Mutations in a minibinder against a LeuA allosteric domain

The starting design was a helical minibinder of 67 residues, set against the allosteric (dimerisation) domain of 2-isopropylmalate synthase, LeuA, from Alphaproteobacteria.

Target sequence: MDRILREVKDKELDGYSYDGVGASFELLALRQLDRLADYFDVTGYTVNISNDGKGRTLSEASVSLVIDGETVEGKGTGNGPINALDMALRGDLKRYAKTIDTMKLVDFKVRILNTGTEAVTRVTIESVDDSGDSWRTIGVNPNIVVASFEALKDAVVYKLFKDGVSAVPETSS

Starting binder sequence: SNYSREELEEMAEELAENLLEQGVDASEVESNPFVQDYLSFKGLSISEQREVISLAKEILEELKKQQ

A model of the two together, with the target as the first chain:
């Protein structure tokens, strides 16, 4: 308990706020208790945004991650950078597709926080699934894409956790 | 998509408040790379997207006058 509260206070110094983002708070607590499965580990990503001079925007993303010791790379496109990252991430996570294909991102909010000499971006993402659940996750970083992707990762991780998905197949452990 | 006008207005208000938090100028709404993420997450048709963008610009201008 006290260790979790101390971690929350440390995060709040960095610009996090856990009001209204219960999914991210729960994940933080589970990580502190060493009770969260290692579903995947992101090792890198890229985003390319192009505009055709007519107001049409195309975003292309690539996400590299490790699942059960294996490196996987997914690619995706979207009208915006977070949609493209979401598509690329889902392309990497086909082993979890039964679960994550039932969820969708339905909102996000961005706030610029002037903390000291550096502005940071706080992003919250709201997700829903076909069971009627909704949840909110948070990311904080000077770069809006990085903050958004942090919130996106937690959105997917929380979906896997709340639905009881195993990170390791039963026969492999 | 077949959203009612009232639903599109609510989306435009939500988008405008988000853009105000980002410090985005009304002239930059359509070019903002994350506006397209918002519109995509809501599942809007192209015509609905144009309407929400136009309304969001108007609302954002009004919100900035109140600051």
């Amino acid at each position: 308990m006290d260790r979790i509260l101390r971690e929350v206070k440390d995060k709040e110094l960095d610009g996090y706020s856990y009001d209204g983002v219960g999914a991210s708070f729960e994940l933080l607590a589970l990580r502190q208790l060493d009770r969260l499965a290692d579903y995947f580990d992101v090792t890198g990503y890229t985003v390319n945004i192009s505009n055709d001079g007519k107001g049409r925007t195309l975003s292309e993303a690539s996400v590299s991650l490790v699942i059960d010791g294996e490196t996987v790379e997914g690619k995706g496109t979207g009208n915006g950078p977070i949609n493209a990252l979401d598509m690329a991430l889902r392309g990497d996570l086909k082993r979890y597709a039964k679960t994550i294909d039932t969820m969708k991102l339905v909102d996000f909010k961005v706030r610029i926080l002037n903390t000291g000499t550096e502005a940071v971006t706080r992003v919250t993402i709201e997700s829903v699934d076909d069971s009627g659940d909704s949840w909110r996750t948070i990311g904080v970083n000077p770069n809006i894409v990085v903050a958004s992707f942090e919130a996106l990762k937690d959105a997917v991780v929380y979906k896997l956790f709340k639905d009881g998905v195993s990170a390791v197949p039963e026969t492999s452990s | 998509s077949n959203y009612s006008r009232e639903e599109l207005e609510e989306m435009a208000e939500e988008l405008a408040e988000n853009l105000l938090e980002q410090g985005v100028d009304a002239s930059e709404v359509e070019s903002n790379p994350f506006v397209q993420d918002y519109l995509s997450f809501k599942g809007l048709s192209i015509s609905e997207q144009r309407e929400v963008i136009s309304l969001a610009k108007e609302i954002l201008e009004e919100l900035k006058k109140q600051q």

All structures and binding outcomes below were predicted by computation, not measured.

Binder helix 3 made most of the contacts. Its Pro33, Phe34 and Gln36 lay against the target around Asn79 to Ile82, while Asp37 and Ser40 formed hydrogen bonds at the start of a target helix and Phe41 reached toward a neighbouring strand. From binder helix 1, Glu14 and Asn18 met that strand at Lys109 and Val110. Each variant was made from, and compared with, the baseline, meaning the best design up to that point. All mutations were in the binder.

Variant 1 combined E21Q, Q36M and D37E. Glu21 had grazed target Ile112, Gln36 had rested on Asn79, and Asp37 had hydrogen-bonded to the backbone of Ile82 and Asn83. The predicted verdict was greatly reduced binding. No reliable pose emerged. The longer glutamate may have overshot the backbone site, but its effect could not be separated from those of the other mutations.

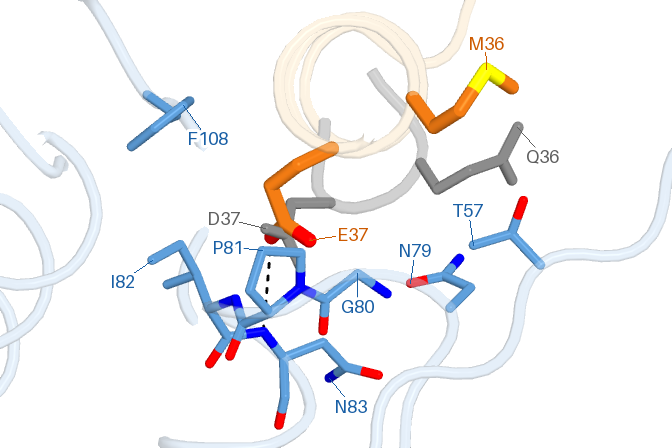
D37E and Q36M near target Asn79 to Asn83, with old side chains in gray, new ones in orange and target residues in blue. Throughout, dashed lines are the polar contacts of just the one model drawn; some don't hold up in repeat predictions, and the text doesn't count them.

Variant 2 carried F41I, replacing a ring that had packed against target Ile82, Asn83, Leu105, Asp107 and Phe108. With it in place, the binder was predicted to bind better, and this became the baseline. Ile41 gave up Ile82 and Asn83 but lay along the strand from Leu105 to Phe108, now including Val106. A smaller hydrophobic side chain probably fitted this surface more comfortably.

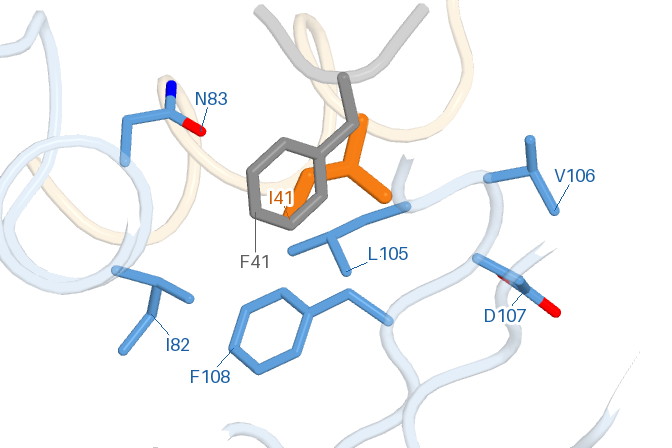
F41I with target Ile82, Asn83 and Leu105 to Phe108.

Variant 3 combined E13K, E14R and R50E. Only Glu14 had made a steady contact, a salt bridge to target Lys109. Following these mutations, the modelled complex was more stable, and all three were carried forward. Arg14 formed a salt bridge with Asp107 and packed on Lys109 despite their like charges, while Lys13 and Glu50 made no lasting contact. The new ion pair was a plausible cause, although this variant did not isolate it.

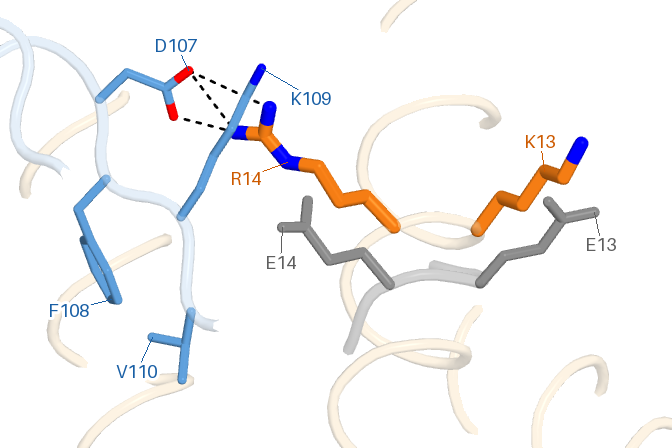
E14R and E13K near target Asp107 to Val110.

Variant 4 carried E30L, in helix 2, where Glu30 had packed on target Gly55. The change seemed to hurt predicted binding. Leu30 found no steady partner, and the side-chain hydrogen bonds from binder Asp37 and Ser40 to target Asn83 disappeared, although helix 1 gained contacts. This peripheral position apparently offered a hydrophobic group little to settle against.

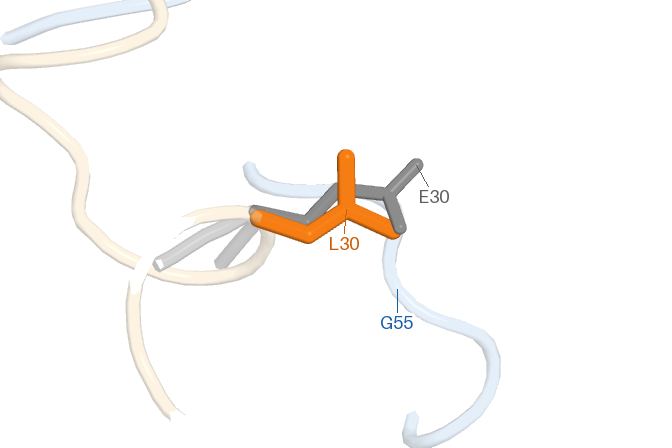
E30L and target Gly55.

Variant 5 carried R14V, removing the arginine that had paired with target Asp107 and leaned on Lys109. Against the baseline, it was predicted to be a poorer binder. Val14 held no contact with the target. Valine is short and uncharged, so the result suggested that the reach or charge of arginine contributed, even beside a target lysine.

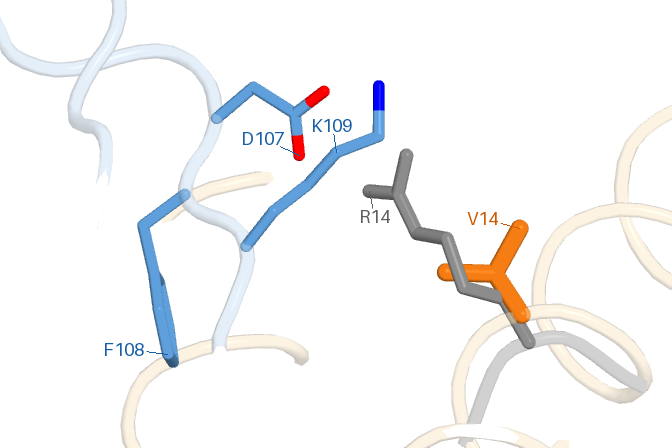
R14V with target Asp107, Phe108 and Lys109.

Variant 6 carried E30D, which kept the charge but shortened the side chain resting on target Gly55. Predicted affinity stood below that of the baseline. Asp30 only brushed Gly55. Negative charge alone thus seemed insufficient, and length, or the greater preference of glutamate for helices, may have mattered.

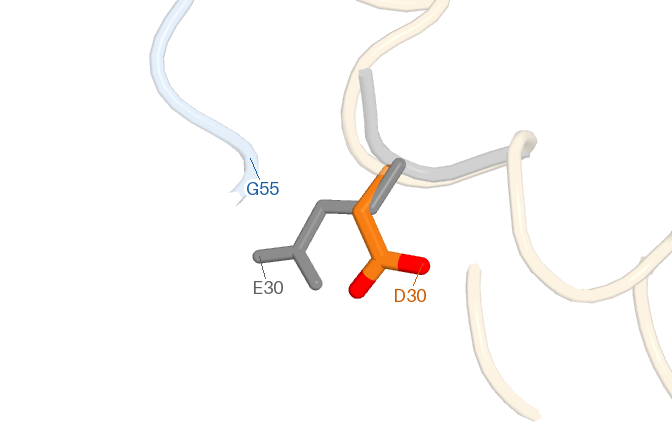
E30D and target Gly55.

Variant 7 combined D37F, S40M and K42I. Asp37 and Ser40 had both hydrogen-bonded to target Asn83, with Asp37 also engaging the Ile82 backbone, and Lys42 had lightly touched Val106 and Asp107. The computed verdict was much weaker binding, and the binder could not be placed with confidence. Hydrophobic groups probably could not stand in for the polar ones around Asn83, though no single mutation could be blamed.

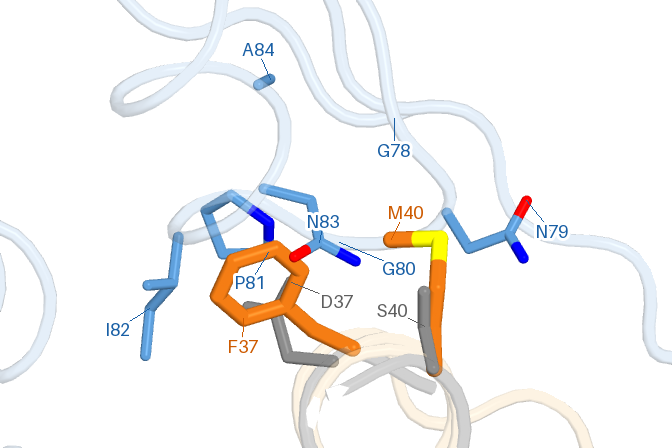
D37F and S40M, laid onto the earlier design's pose, near target Gly78 to Ala84.

Variant 8 combined E21I, Q36M and Y38H. Glu21 had skimmed target Arg111 and Ile112, Gln36 had lain on Asn79, and Tyr38 had packed on Phe108. With these in place, the binder was expected to bind far worse, and its position was uncertain. Histidine may have covered Phe108 less well than tyrosine. Q36M also appeared in variant 1, but was never tested alone.

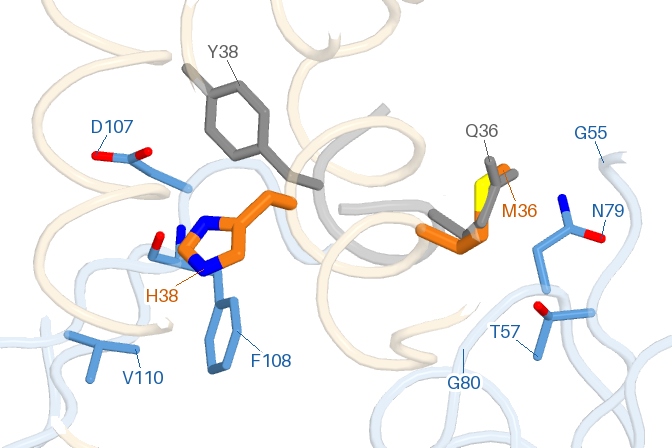
Y38H and Q36M with target residues including Asn79, Gly80 and Phe108.

Variant 9 carried S31L, at a helix 2 serine that had formed a backbone hydrogen bond with target Thr57. Following the mutation, the modelled complex was much less stable. Leu31 made only glancing contact with Asn51, Gly55 and Thr57. The Thr57 bond was lost, as was the distant bond from binder Asn18 to target Val110. The added bulk may have shifted the whole binder.

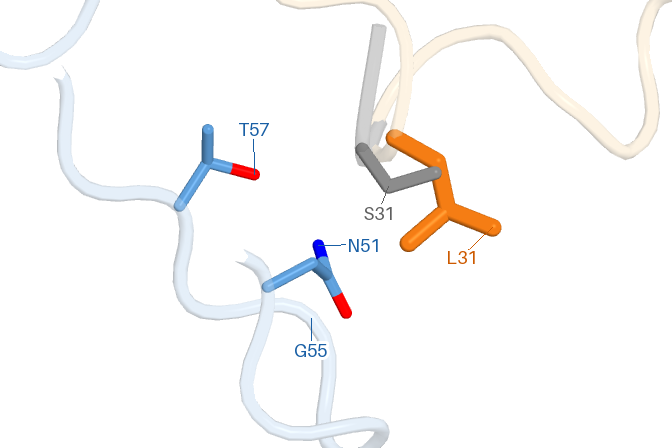
S31L with target Asn51, Gly55 and Thr57.

Variant 10 carried D37A alone. Asp37 had packed among target Gly80, Pro81, Ile82 and Phe108 and hydrogen-bonded to Ile82 and Asn83. The change seemed to hurt predicted binding severely, leaving no dependable pose. Backbone NH groups at the start of a helix lack partners within it, and a carboxylate can cap them. Asp37 probably anchored the binder this way, which alanine cannot do.

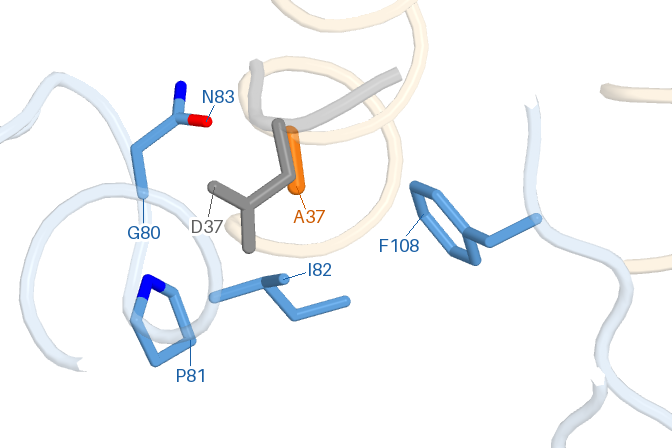
D37A, laid onto the earlier design's pose, with target Gly80 to Asn83 and Phe108.

Variant 11 carried E30Q, which kept the length of the side chain lying on target Gly55 but removed its charge. Predicted binding was about unchanged, and the baseline retained Glu30. Gln30 touched Gly55 only lightly. Together with the leucine and aspartate results, this suggested that a long polar side chain mattered more than charge.

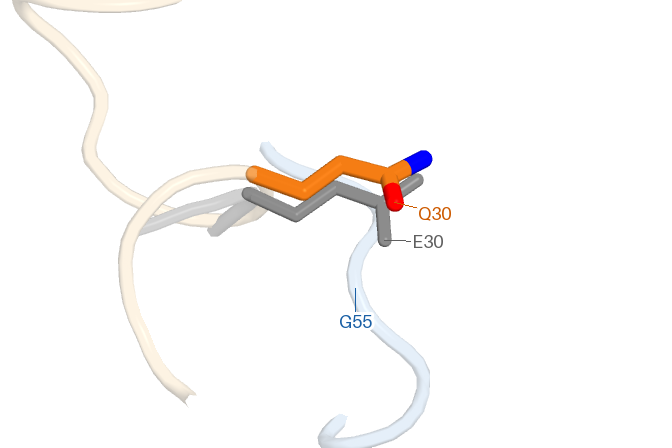
E30Q and target Gly55.

Variant 12 combined R14W, E21K and D37S. Arg14 had paired with target Asp107, Glu21 had grazed Arg111 and Ile112, and Asp37 had bonded to Ile82 and Asn83. Computed affinity fell far below that of the baseline. Trp14 packed on Lys109 and Val110 without a salt bridge, and Lys21 just reached Ile112. Ser37 kept hydrogen bonds to the Ile82 backbone and the Asn83 side chain but lost the Asn83 backbone, Pro81 and Phe108. Losses at both 14 and 37 could have contributed.

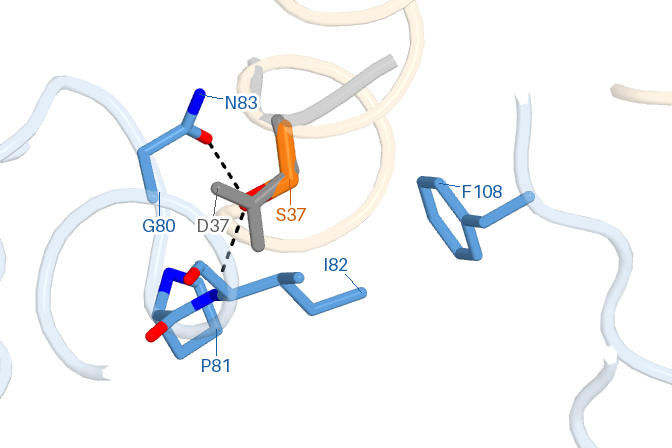
D37S with target Gly80 to Asn83 and Phe108.

Variant 13 carried D37F alone, putting an aromatic ring in place of the carboxylate held by target Ile82 and Asn83. The predicted verdict was sharply reduced binding, with no trustworthy pose. Phenylalanine cannot supply those hydrogen bonds and may also have crowded the site. This mutation alone was enough to produce an outcome like that of variant 7.

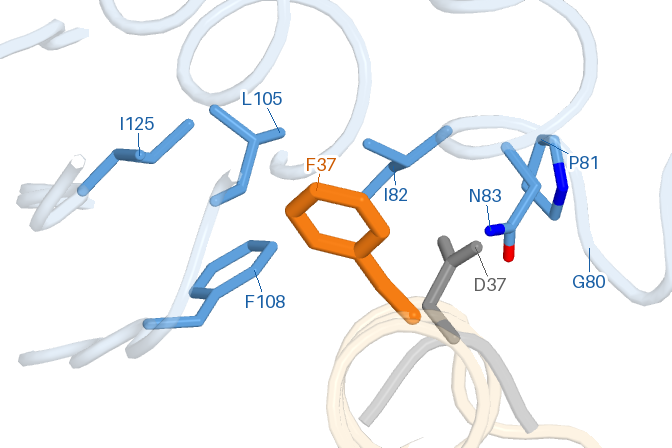
D37F with target residues including Gly80 to Asn83, Leu105 and Phe108.

Variant 14 carried I41L, exchanging the isoleucine on target Leu105 to Phe108 for its isomer. With leucine in place, the binder was predicted to bind worse. Leu41 touched the same residues, while binder Asp37 and Ser40 lost their side-chain bonds to target Asn83 and helix 1 gained contacts. The different branching may have altered how helix 3 sat.

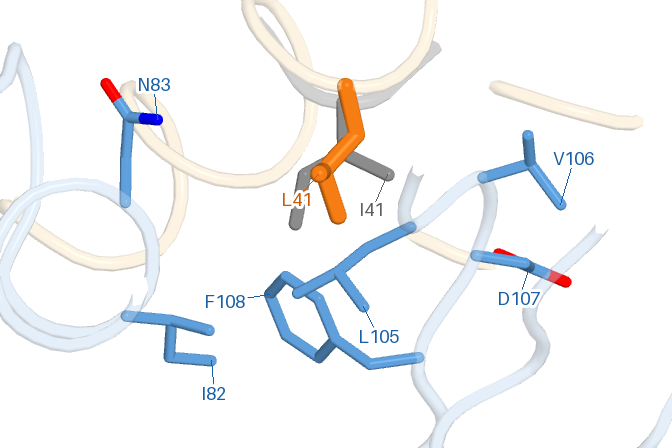
I41L with target Ile82, Asn83 and Leu105 to Phe108.

Variant 15 carried E30N, placing a short amide where glutamate had met target Gly55. Following the mutation, the modelled complex was less stable. Asn30 made no steady contact, and binder Asp37 lost its bond to the Asn83 side chain. Both short polar residues had now fared worse than their longer counterparts, supporting a role for length.

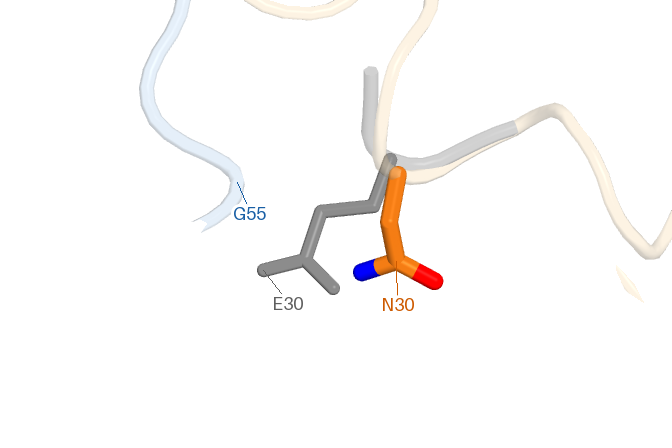
E30N and target Gly55.

Variant 16 carried F34V, at a ring that had packed on target Pro81, Ile82 and Ile144. The change seemed to hurt greatly in the prediction. Val34 touched Phe108 and Ile144 but no longer reached Pro81 or Ile82. Valine was probably too small to fill this hydrophobic patch, and it also favors helices less.

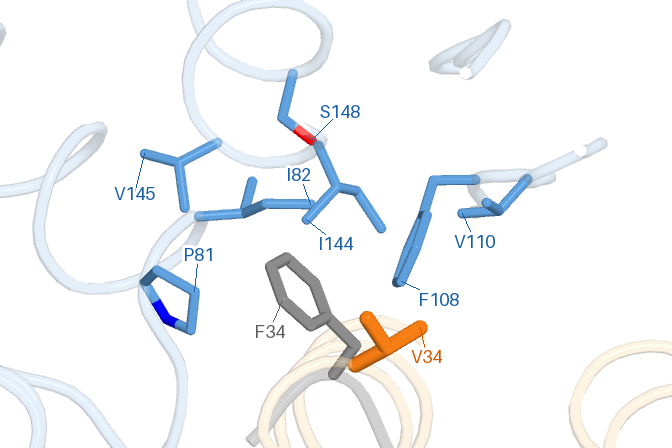
F34V with target residues including Pro81, Ile82, Phe108 and Ile144.

Variant 17 carried I41M, offering a flexible side chain in place of the isoleucine on target Leu105 to Phe108. It was predicted to bind about as well as the baseline, and Ile41 was kept. Met41 preserved those contacts and added Ile82. The Asn83 side-chain bonds were lost just as with leucine, so that loss alone did not explain variant 14. The extra packing may have compensated.

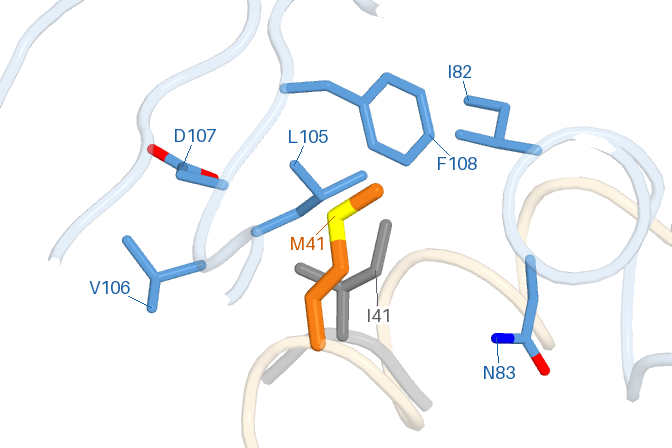
I41M with target Ile82, Asn83 and Leu105 to Phe108.

Variant 18 carried N18E, at an asparagine that had hydrogen-bonded to the backbone of target Val110. Predicted affinity stood above that of the baseline, which this variant replaced. Glu18 kept a bond to that backbone and also packed on Val110. Binder Glu21 gained a salt bridge with Arg111 and a hydrogen bond to the Ile112 backbone. The longer, acidic side chain may have seated helix 1 better along this partly basic stretch of strand.

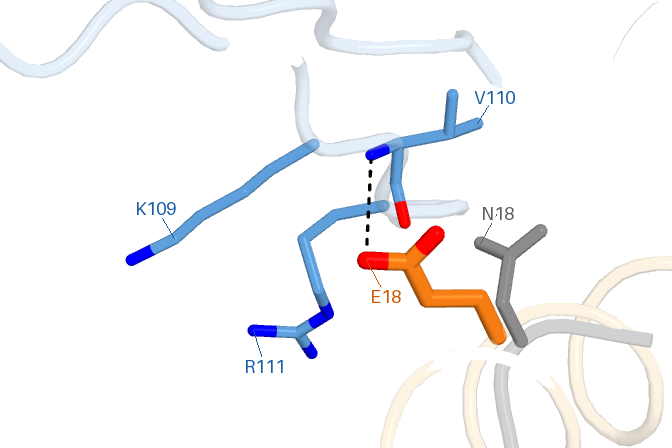
N18E with target Lys109, Val110 and Arg111.

Variant 19 combined E18D, D37N and K42R. Glu18 had engaged target Val110, Asp37 had bonded to Ile82 and Asn83, and Lys42 by now formed a salt bridge with Asp107. The computed verdict was far weaker binding, without a credible pose. Each mutation was chemically conservative. Loss of the Asp37 carboxylate fitted the earlier results, but the other two mutations may have shared responsibility.

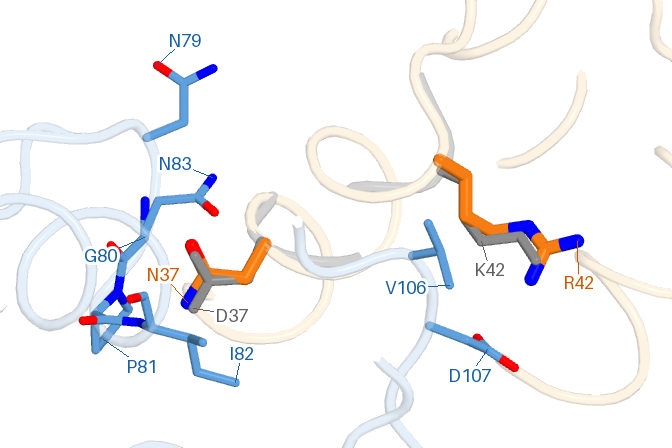
D37N and K42R, laid onto the earlier design's pose, with target Asn79 to Asn83, Val106 and Asp107.

The best design overall was variant 18, which carried E13K, E14R, N18E, F41I and R50E. It was predicted to bind far better than the starting design, with a confidently modelled interface.

Final binder sequence: SNYSREELEEMAKRLAEELLEQGVDASEVESNPFVQDYLSIKGLSISEQEEVISLAKEILEELKKQQ

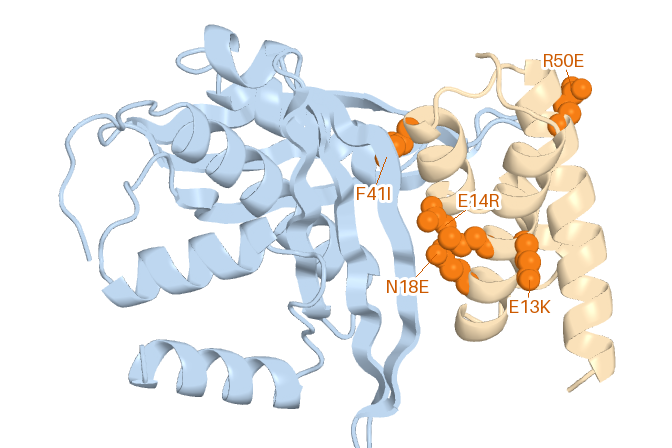
The final complex, with the target in pale blue, the binder in pale orange and the side chains that differ from the start as orange spheres.

For this target, the predictions favored a binder centred on Asp37, with its carboxylate against the backbone of target Ile82 and Asn83. Every variant that replaced it fared far worse, although only alanine and phenylalanine were tested alone. Beside it, they favored the large hydrophobic Phe34 on target Pro81, Ile82, Ile144 and Val145, and isoleucine or methionine at binder position 41 on Leu105 to Phe108. Further along that target strand, they favored long charged side chains from the binder: Arg14 paired with Asp107, and Glu18 on Val110, accompanied by Glu21 at Arg111. At the periphery, they preferred the small Ser31 and a long polar glutamate or glutamine at position 30. Binder Gln36, Tyr38, Ser40 and Lys42 also made contacts, but were never varied individually. The predictions argued against replacing Asp37, shrinking Phe34 or Arg14 to valine, using leucine at 30, 31 or 41 or phenylalanine at 41, and shortening residue 30.